# Redesigning an antibody against a Bacteroidota carrier domain

The target is a carrier domain-containing protein from Bacteroidota, possibly just one domain of it. Its binding site is mostly helical, with acidic side chains interspersed among hydrophobic ones.

Target sequence: MKNQIIEQIRENLLEIIPELEGKIISNDEKLSDIGANSIDRAELIALTLEQLEKEIPRIELAGAQTINELAELIAEK

Starting antibody Fv: VH: EVQLQESGPGLVKPSQSLSLTCTVTGYSITSGYRWNWLRQLPGNKLEWMGYISYKGRTRYNPSLKRRISITRDTSKNQFFLQLNSVTTEDTATYYCARSERRYQYALDYWGQGTSVTVSS VL: DIQMTQTTSSLSASLGDRVTISCRASQDTIIFSNWYQQKPDGTVKLLIYYEAKLASGVPSRFSGSGSGTDYSLTISNLDQDDIATYFCQQSFVTRQTFGGGTKLEIK

This is the structural model for those sequences.
């Protein structure tokens, strides 16, 4: 479950920020350090929730700063 | 000098498939951007239908998800729209257009549009 | 799904006038309104992106603004070439939605 969510988040990052193709990205790097601005992160959350068919208010996920943190929050709810 | 041009049949019968081609000149569709299909329904109703990215990834408007397919032929620098099981409500002017992240995916170049009528 | 509403479908003005076309988003999210011009022959051109940035080759008499869910396009010193339908758009959440358009006519 969490690993599947991580894979989905990583695929979505490449869709939203194509410049990341071919780069090594850690699941514990800050999304801001990867190059995801606040709009990119909002899009990442929305796209990921749509694909997982989950209805989680985005405010409940706003505190996640890394791929791992985002995946953990999505998996808990 | 990027140019996009739609082509395809102007008349399609209900229950059949609508197939359109966008031919791109002045830029390779594998070098960047998202390559979008849009349509304008009666009453000035513009609807984004979907895209195929320069890496070949697709994304579709959920309202069309079961009927739409966007593909490409990179050797001809073309991308294609297929819309299945059409009804008269699919009568529209169809556009291809490109977008990129730098412009927050605004559609910076459009084709001229091609009119498609779905009728018996 | 974020809806974009242009309540004014048609607008009539004189050459040299200043007009403002309004657009409202259904949600207050971090989105940016884009603006397009569709000429009577059906050709479409990007005017404004990222709420207020001019697209390449667009004269400075076009301007965009936004606050909260309310967005506007202002056209100053109206010219005959400005006869068109103007659409607002948002492209948030990798999905794009458009307003219903505002047709501008010159008296």
């Amino acid at each position: 479950m969490k690993n599947q969510i991580i894979e989905q988040i990583r695929e979505n990052l490449l869709e939203i920020i194509p410049e990341l193709e071919g780069k090594i990205i850690s699941n514990d790097e800050k999304l801001s350090d990867i190059g995801a601005n606040s709009i990119d992160r909002a899009e990442l959350i929305a796209l990921t929730l749509e694909q997982l068919e989950k209805e989680i208010p985005r405010i409940e996920l706003a505190g996640a700063q890394t791929i791992n943190e985002l995946a953990e929050l999505i998996a808990e709810k | 000098e990027v140019q996009l041009q739609e082509s395809g049949p102007g008349l399609v019968k209900p229950s059949q498939s609508l197939s359109l081609t966008c031919t791109v000149t002045g830029y390779s569709i594998t070098s960047g951007y998202r390559w979008n299909w849009l349509r304008q329904l009666p009453g000035n109703k513009l609807e984004w239908m979907g895209y195929i990215s320069y890496k070949g990834r697709t994304r579709y408007n959920p309202s069309l998800k079961r009927r739409i397919s966007i593909t490409r032929d990179t050797s001809k620098n073309q991308f294609f729209l297929q819309l299945n099981s059409v009804t008269t409500e699919d009568t529209a002017t169809y556009y291809c257009a490109r977008s990129e992240r730098r412009y927050q995916y605004a559609l910076d170049y459009w084709g001229q549009g091609t009119s498609v009528t779905v009728s018996s | 799904d974020i809806q974009m509403t242009q309540t004014t479908s048609s607008l009539s003005a004189s050459l040299g006038d200043r007009v403002t076309i309004s657009c409202r988003a259904s949600q207050d999210t971090i989105i940016f309104s884009n603006w397009y011009q569709q000429k009577p022959d059906g050709t479409v051109k990007l005017l404004i992106y990222y709420e207020a940035k001019l697209a390449s080759g667009v004269p400075s008499r076009f301007s965009g603004s936004g606050s909260g869910t309310d967005y506007s396009l202002t056209i100053s010193n109206l010219d005959q070439d400005d006869i068109a339908t103007y659409f607002c758009q948002q492209s948030f959440v990798t999905r794009q939605t458009f307003g219903g358009g505002t047709k501008l006519e010159i008296k």

Binding outcomes and structures here are computer predictions, not measurements. Numbering is sequential along each chain; antibody residues carry VH or VL, and unprefixed residues are the target's. Each step made replacements in the incumbent, the best design so far.

## Step 1: VH Y105L/VL T94I

VH Y105, in CDR-H3, hydrogen-bonded to the I16 backbone, while VL T94, in CDR-L3, grazed L47. Per the model, the pair probably lowered affinity. The variant could not be placed reliably, leaving the cause unclear.

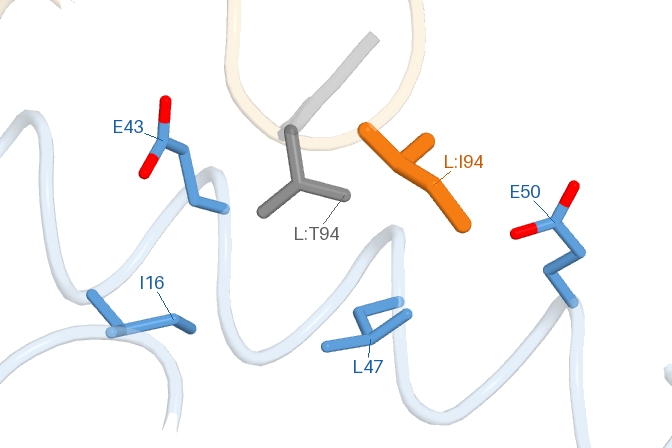
VL T94I laid onto the earlier pose, with the old side chain gray, the new one orange, and target I16, E43, L47 and E50 blue. The close-ups each come from a single predicted structure, whose polar contacts are dashed; the description keeps to bonds found in a majority of the models.

## Step 2: VH R101G/VL F32R

VH R101, in CDR-H3, touched I17 and formed salt bridges with E19 and D40; VL F32, in CDR-L1, rested on I39. In this binder, the replacements left predicted binding about the same. The glycine only brushed I16, but VH R102 took over I17 and D40, while VL R32 kept I39 and bridged to E43. These arginines may have compensated.

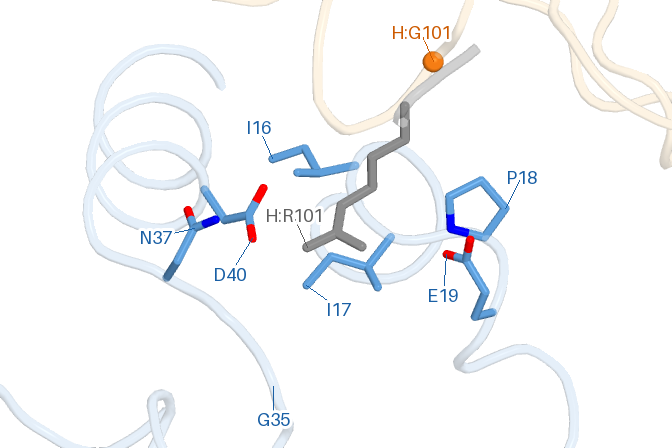
VH R101G with target I17, E19 and D40.

## Step 3: VH R59T/VL T29P

VH R59, in CDR-H2, lay against L47 and paired with E50; VL T29 had no steady contact. Where both were replaced, modelled affinity was preserved. VH T59 merely grazed E15, and the proline made no lasting contact, suggesting that the E50 salt bridge was dispensable.

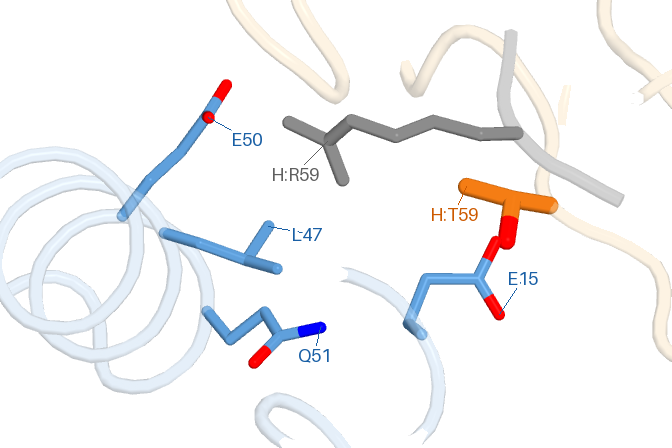
VH R59T with target E15, L47 and E50.

## Step 4: VH R57K

VH R57, in CDR-H2, hydrogen-bonded to the E11 backbone. The lysine variant was predicted to bind about the same. It bridged to E11 and touched E15, while VH R34 lost its E15 salt bridge, perhaps an even trade.

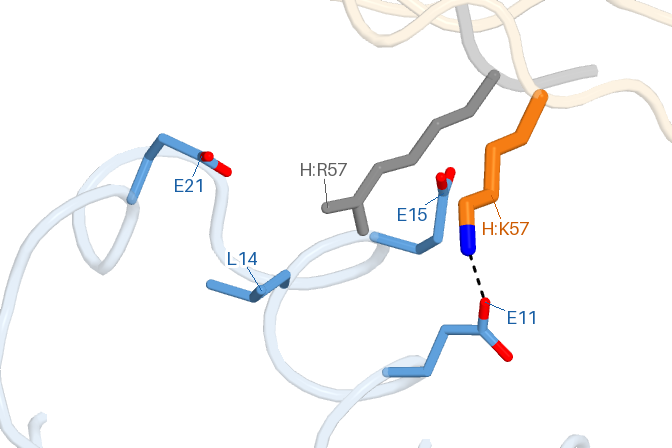
VH R57K with target E11 and E15.

## Step 5: VH Y105W/VL F32P

VH Y105 bonded to the I16 backbone, and VL F32 touched I39. With tryptophan and proline in place, the binder outperformed the incumbent in the model and succeeded it. VH W105 settled against P18; VL P32 left the target, and neighboring VL I31 reached E43. A broad indole suits a proline ring, although either replacement could account for the gain.

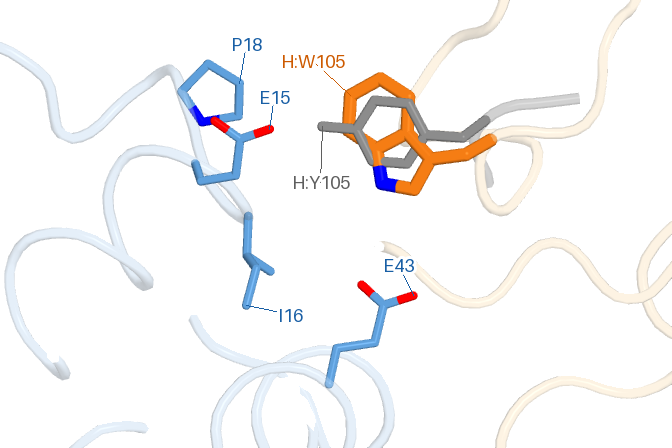
VH Y105W with target I16 and P18.

## Step 6: VH Y54N

VH Y54, in CDR-H2, leaned on P18. The computed consequence of asparagine was preserved binding. Contact with P18 faded, but VH R57 bridged to E11 and VH R59 regained L47, possibly offsetting the missing ring.

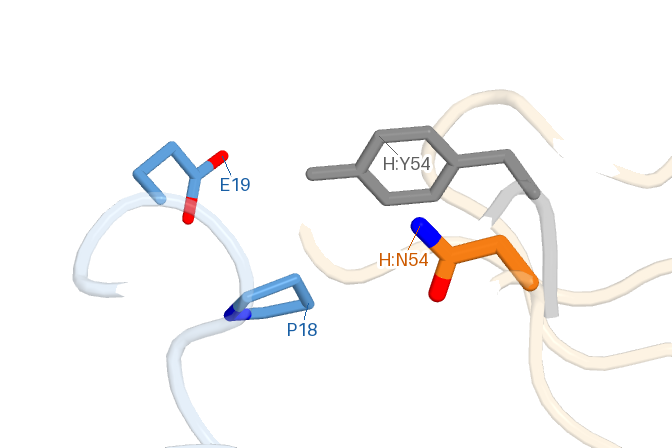
VH Y54N with target P18 and E19.

## Step 7: VH R34H/VL T94K

VH R34, in CDR-H1, held E15 by a salt bridge and a backbone hydrogen bond. VL T94 now touched L47 and bonded to E50. Per the model, this pair probably reduced affinity. No dependable pose emerged. Shorter, mostly neutral histidine may hold E15 poorly, but the lysine could also be responsible.

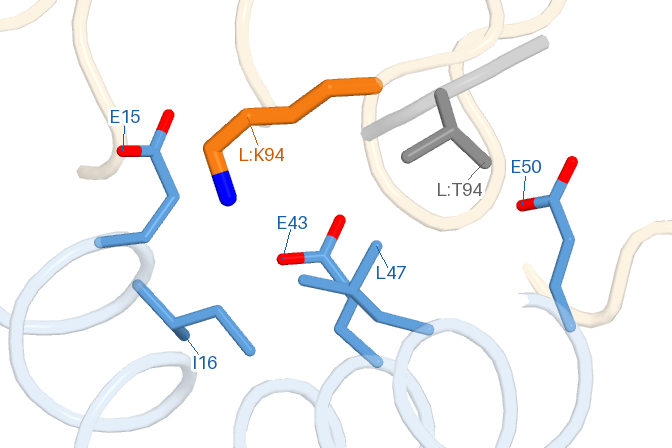
VL T94K laid onto the earlier pose, with target E43, L47 and E50.

## Step 8: VH R101M/VL F92M

VH R101 engaged I17, E19, D40 and the G35 backbone. VL F92, in CDR-L3, covered A42, E43 and A46. In this binder, the methionines reduced predicted binding. VH M101 touched P18, and VL M92 only skimmed E43 and R58. VH R102 filled in again, as in step 2, which points tentatively to the lost phenylalanine.

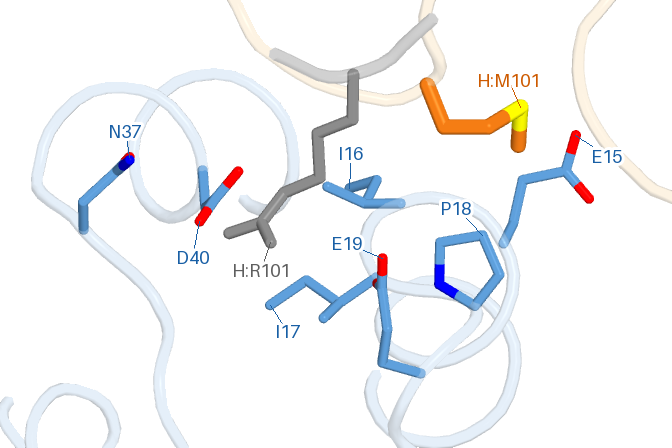
VH R101M with target I17, P18, E19 and D40.

## Step 9: VH R57E

VH R57 by now formed a salt bridge with E21. Where glutamate replaced it, computed affinity slipped. The pose was uncertain, but repulsion from E15 and E21 is a plausible cause.

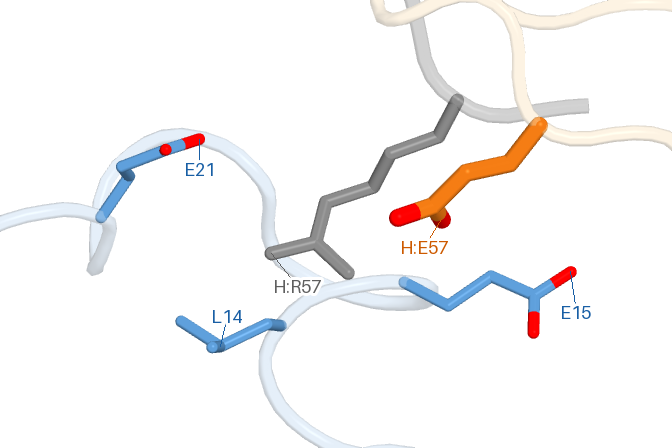
VH R57E with target L14, E15 and E21.

## Step 10: VH K55R

VH K55, in CDR-H2, rested against E21. The arginine variant was predicted to bind better and became the incumbent. VH R55 formed salt bridges with E11, E15 and E21 and lay along L14 and E15. VH S53 gained a hydrogen bond to E15, VH Y54 one to the L14 backbone, and VH R34 paired with E43. Since the charge was unchanged, arginine's reach and broad guanidinium group probably made the difference.

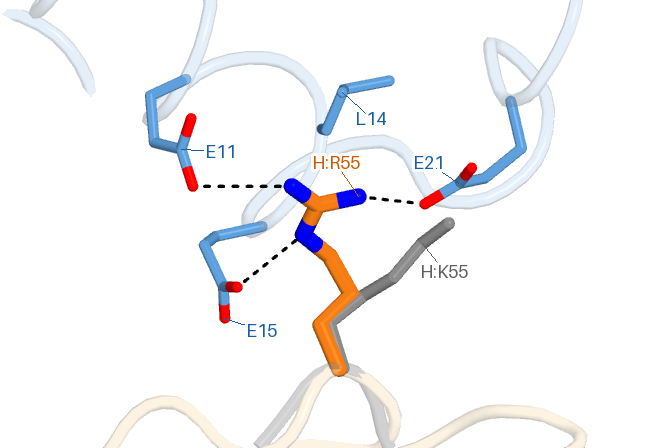
VH K55R, with the old binder laid onto the new pose, beside target E11, L14, E15 and E21.

## Step 11: VH R101H/VL F92S

VH R101 still held I17, E19, D40 and G35, and VL F92 covered A42, E43 and A46. With histidine and serine in place, the binder fell far below the incumbent in the model. VH H101 touched I17 and P18 but offered E19 and D40 hydrogen bonds instead of salt bridges, and VL S92 lost steady contact. Both losses may have contributed.

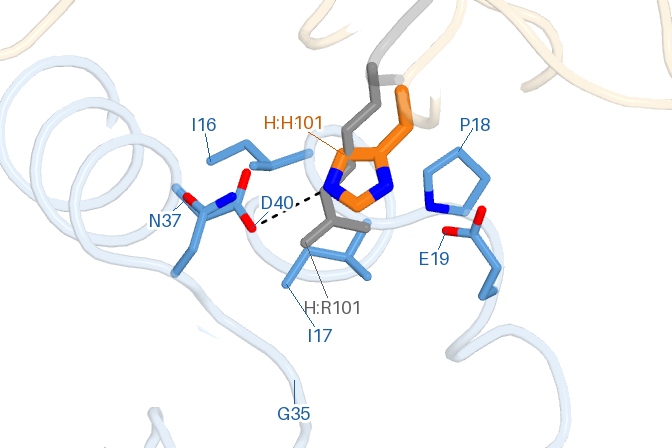
VH R101H with target I17, P18, E19 and D40.

## Step 12: VL F92S

Here VL F92, lying across A42, E43 and A46, was replaced alone. The predicted consequence was weakened binding. Serine touched and hydrogen-bonded to E43 but abandoned both alanines, whose small side chains likely leave a flat surface suited to a ring. The larger drop in step 11 suggests that VH R101H had added its own cost.

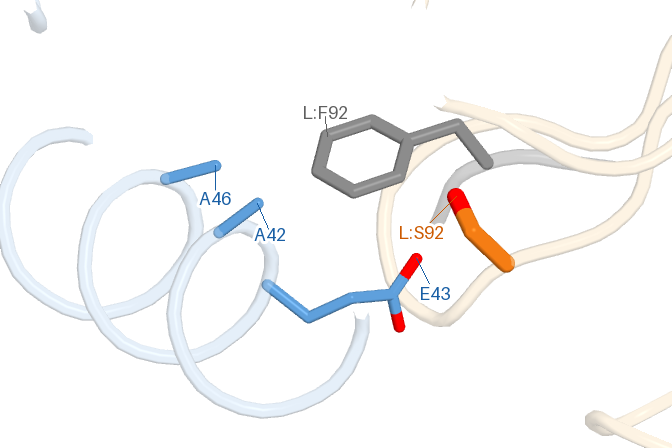
VL F92S with target A42, E43 and A46.

## Step 13: VL S33V/V93F

VL S33, in CDR-L1, had no steady contact; VL V93, in CDR-L3, touched E43 and L47. Per the model, the pair probably boosted affinity, and it was carried forward. VL F93 spread over A46, L47 and E50, while VH R101 and VH W105 gained contact with P18. Wider hydrophobic coverage is a likely explanation, though VL V33, still off the target, may have helped indirectly.

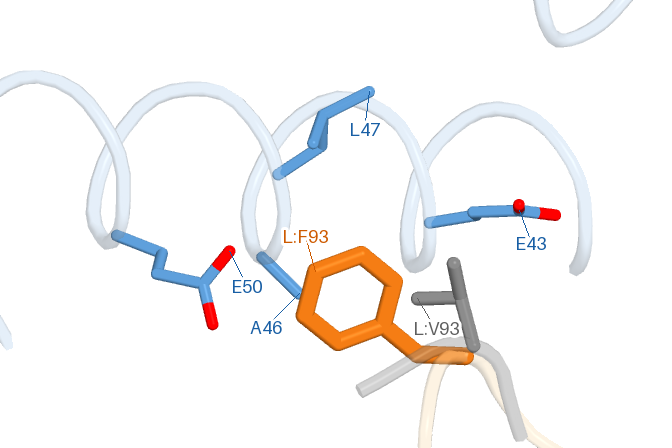
VL V93F with target E43, A46, L47 and E50.

## Step 14: VH R34N/S53N

VH R34 bonded to the E15 backbone and paired with E43, and VH S53 hydrogen-bonded to E15. In this binder, the asparagines sharply reduced predicted binding. VH N34 lost contact, VH N53 hardly reached E15, and VH R55 let go of that glutamate too. The pair seems to have dismantled much of the network around E15.

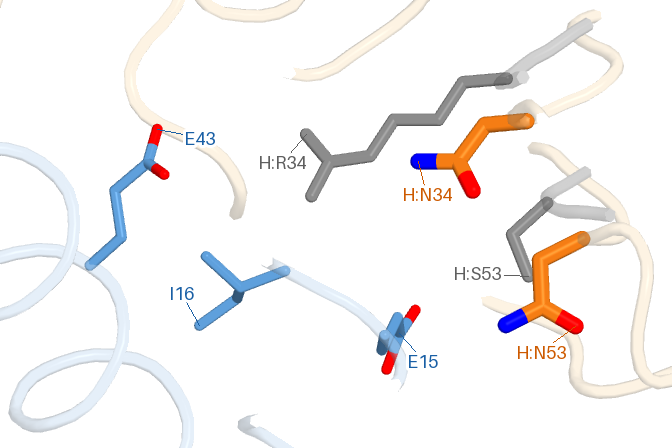
VH R34N/S53N with target E15, I16 and E43.

## Step 15: VL F92S/T94L

VL F92 still covered A42, E43 and A46, while VL T94 no longer had a steady partner. Where both were replaced, modelled affinity fell steeply. The serine made no lasting contact, and the leucine only brushed A46 and E50. Losing the ring probably hurt again, though the contacts do not explain why the drop exceeded step 12's.

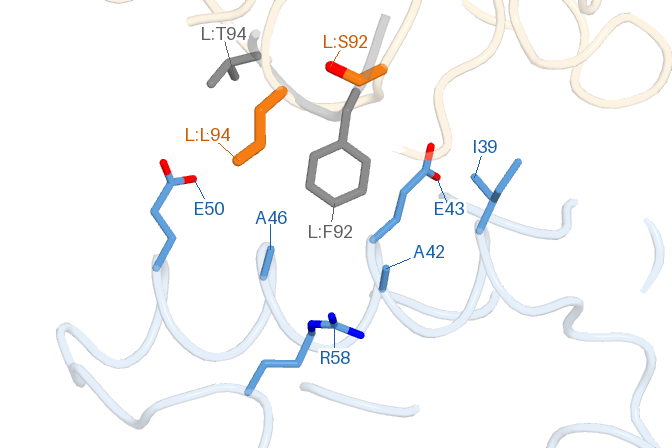
VL F92S/T94L with target A42, E43, A46 and E50.

## Step 16: VH R57S

VH R57 now lay against E15. The serine variant was predicted to bind about the same. It hydrogen-bonded to E15, suggesting, with steps 4 and 9, that this position accepted positive or neutral polar side chains but disfavored an acid.

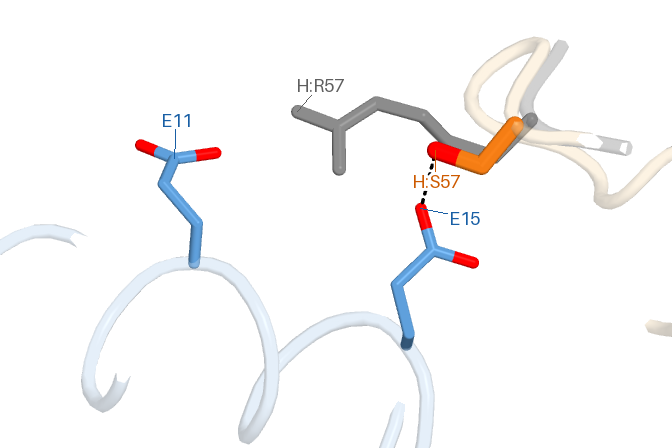
VH R57S with target E11 and E15.

## Step 17: VL I31Q/F92V

VL I31, in CDR-L1, touched I39, and VL F92 lay over A42, E43 and A46. With glutamine and valine in place, the binder trailed the incumbent by a wide predicted margin. VL Q31 kept I39, but VL V92 lost contact and VH Q104 came away from I39. Valine was probably too short to replace the ring, although the glutamine may share the blame.

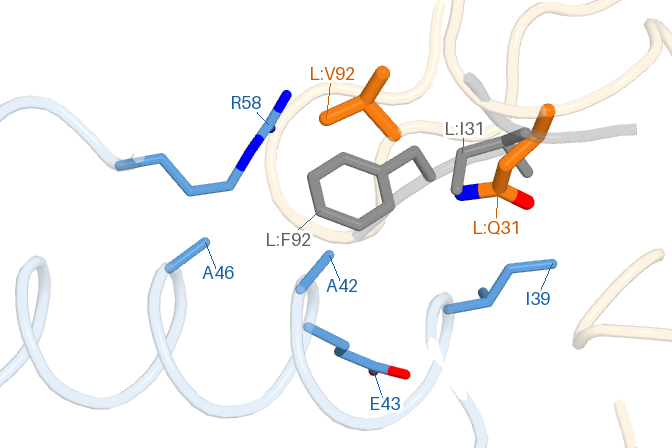
VL I31Q/F92V with target I39, A42, E43 and A46.

## What this target wants from a binder

The best design came from step 13 and carried VH K55R/Y105W and VL F32P/S33V/V93F. It was predicted to bind far better than the start, with moderate confidence in the modelled interface.

Final sequence: VH: EVQLQESGPGLVKPSQSLSLTCTVTGYSITSGYRWNWLRQLPGNKLEWMGYISYRGRTRYNPSLKRRISITRDTSKNQFFLQLNSVTTEDTATYYCARSERRYQWALDYWGQGTSVTVSS VL: DIQMTQTTSSLSASLGDRVTISCRASQDTIIPVNWYQQKPDGTVKLLIYYEAKLASGVPSRFSGSGSGTDYSLTISNLDQDDIATYFCQQSFFTRQTFGGGTKLEIK

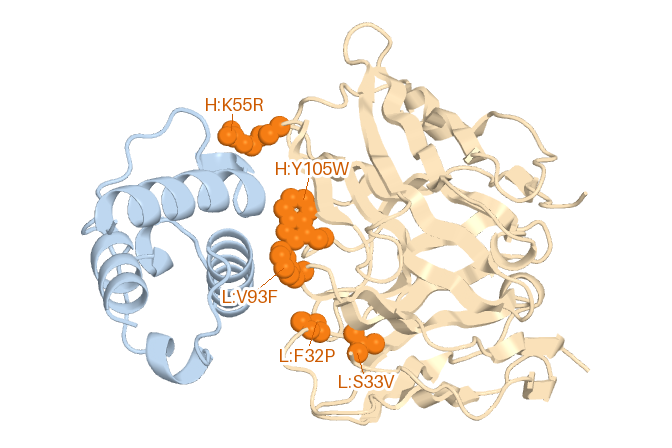
The final complex, with the target pale blue, the binder pale orange, and side chains that differ from the start as orange spheres.

The predictions favor arginines facing the acidic clusters. The clearest case is VH R55, among E11, E15 and E21. VH R34 spans E15 and E43, with VH S53 also bonding to E15, while VH R101 serves E19 and D40. Neither of those two arginines was tested alone, and VH R102 could sometimes stand in for the latter.

They also favor aromatic rings on the hydrophobic patches: VL F92 over A42 and A46, VL F93 over A46 and L47, and VH W105 against I16 and P18. The latter two arrived with companion replacements, so their individual credit is uncertain. VH positions 54, 57 and 59 appeared more forgiving.

The predictions argue against an acid at VH 57, against disturbing the E15 network, and against giving up the ring at VL 92, since every variant that did so had weaker computed binding.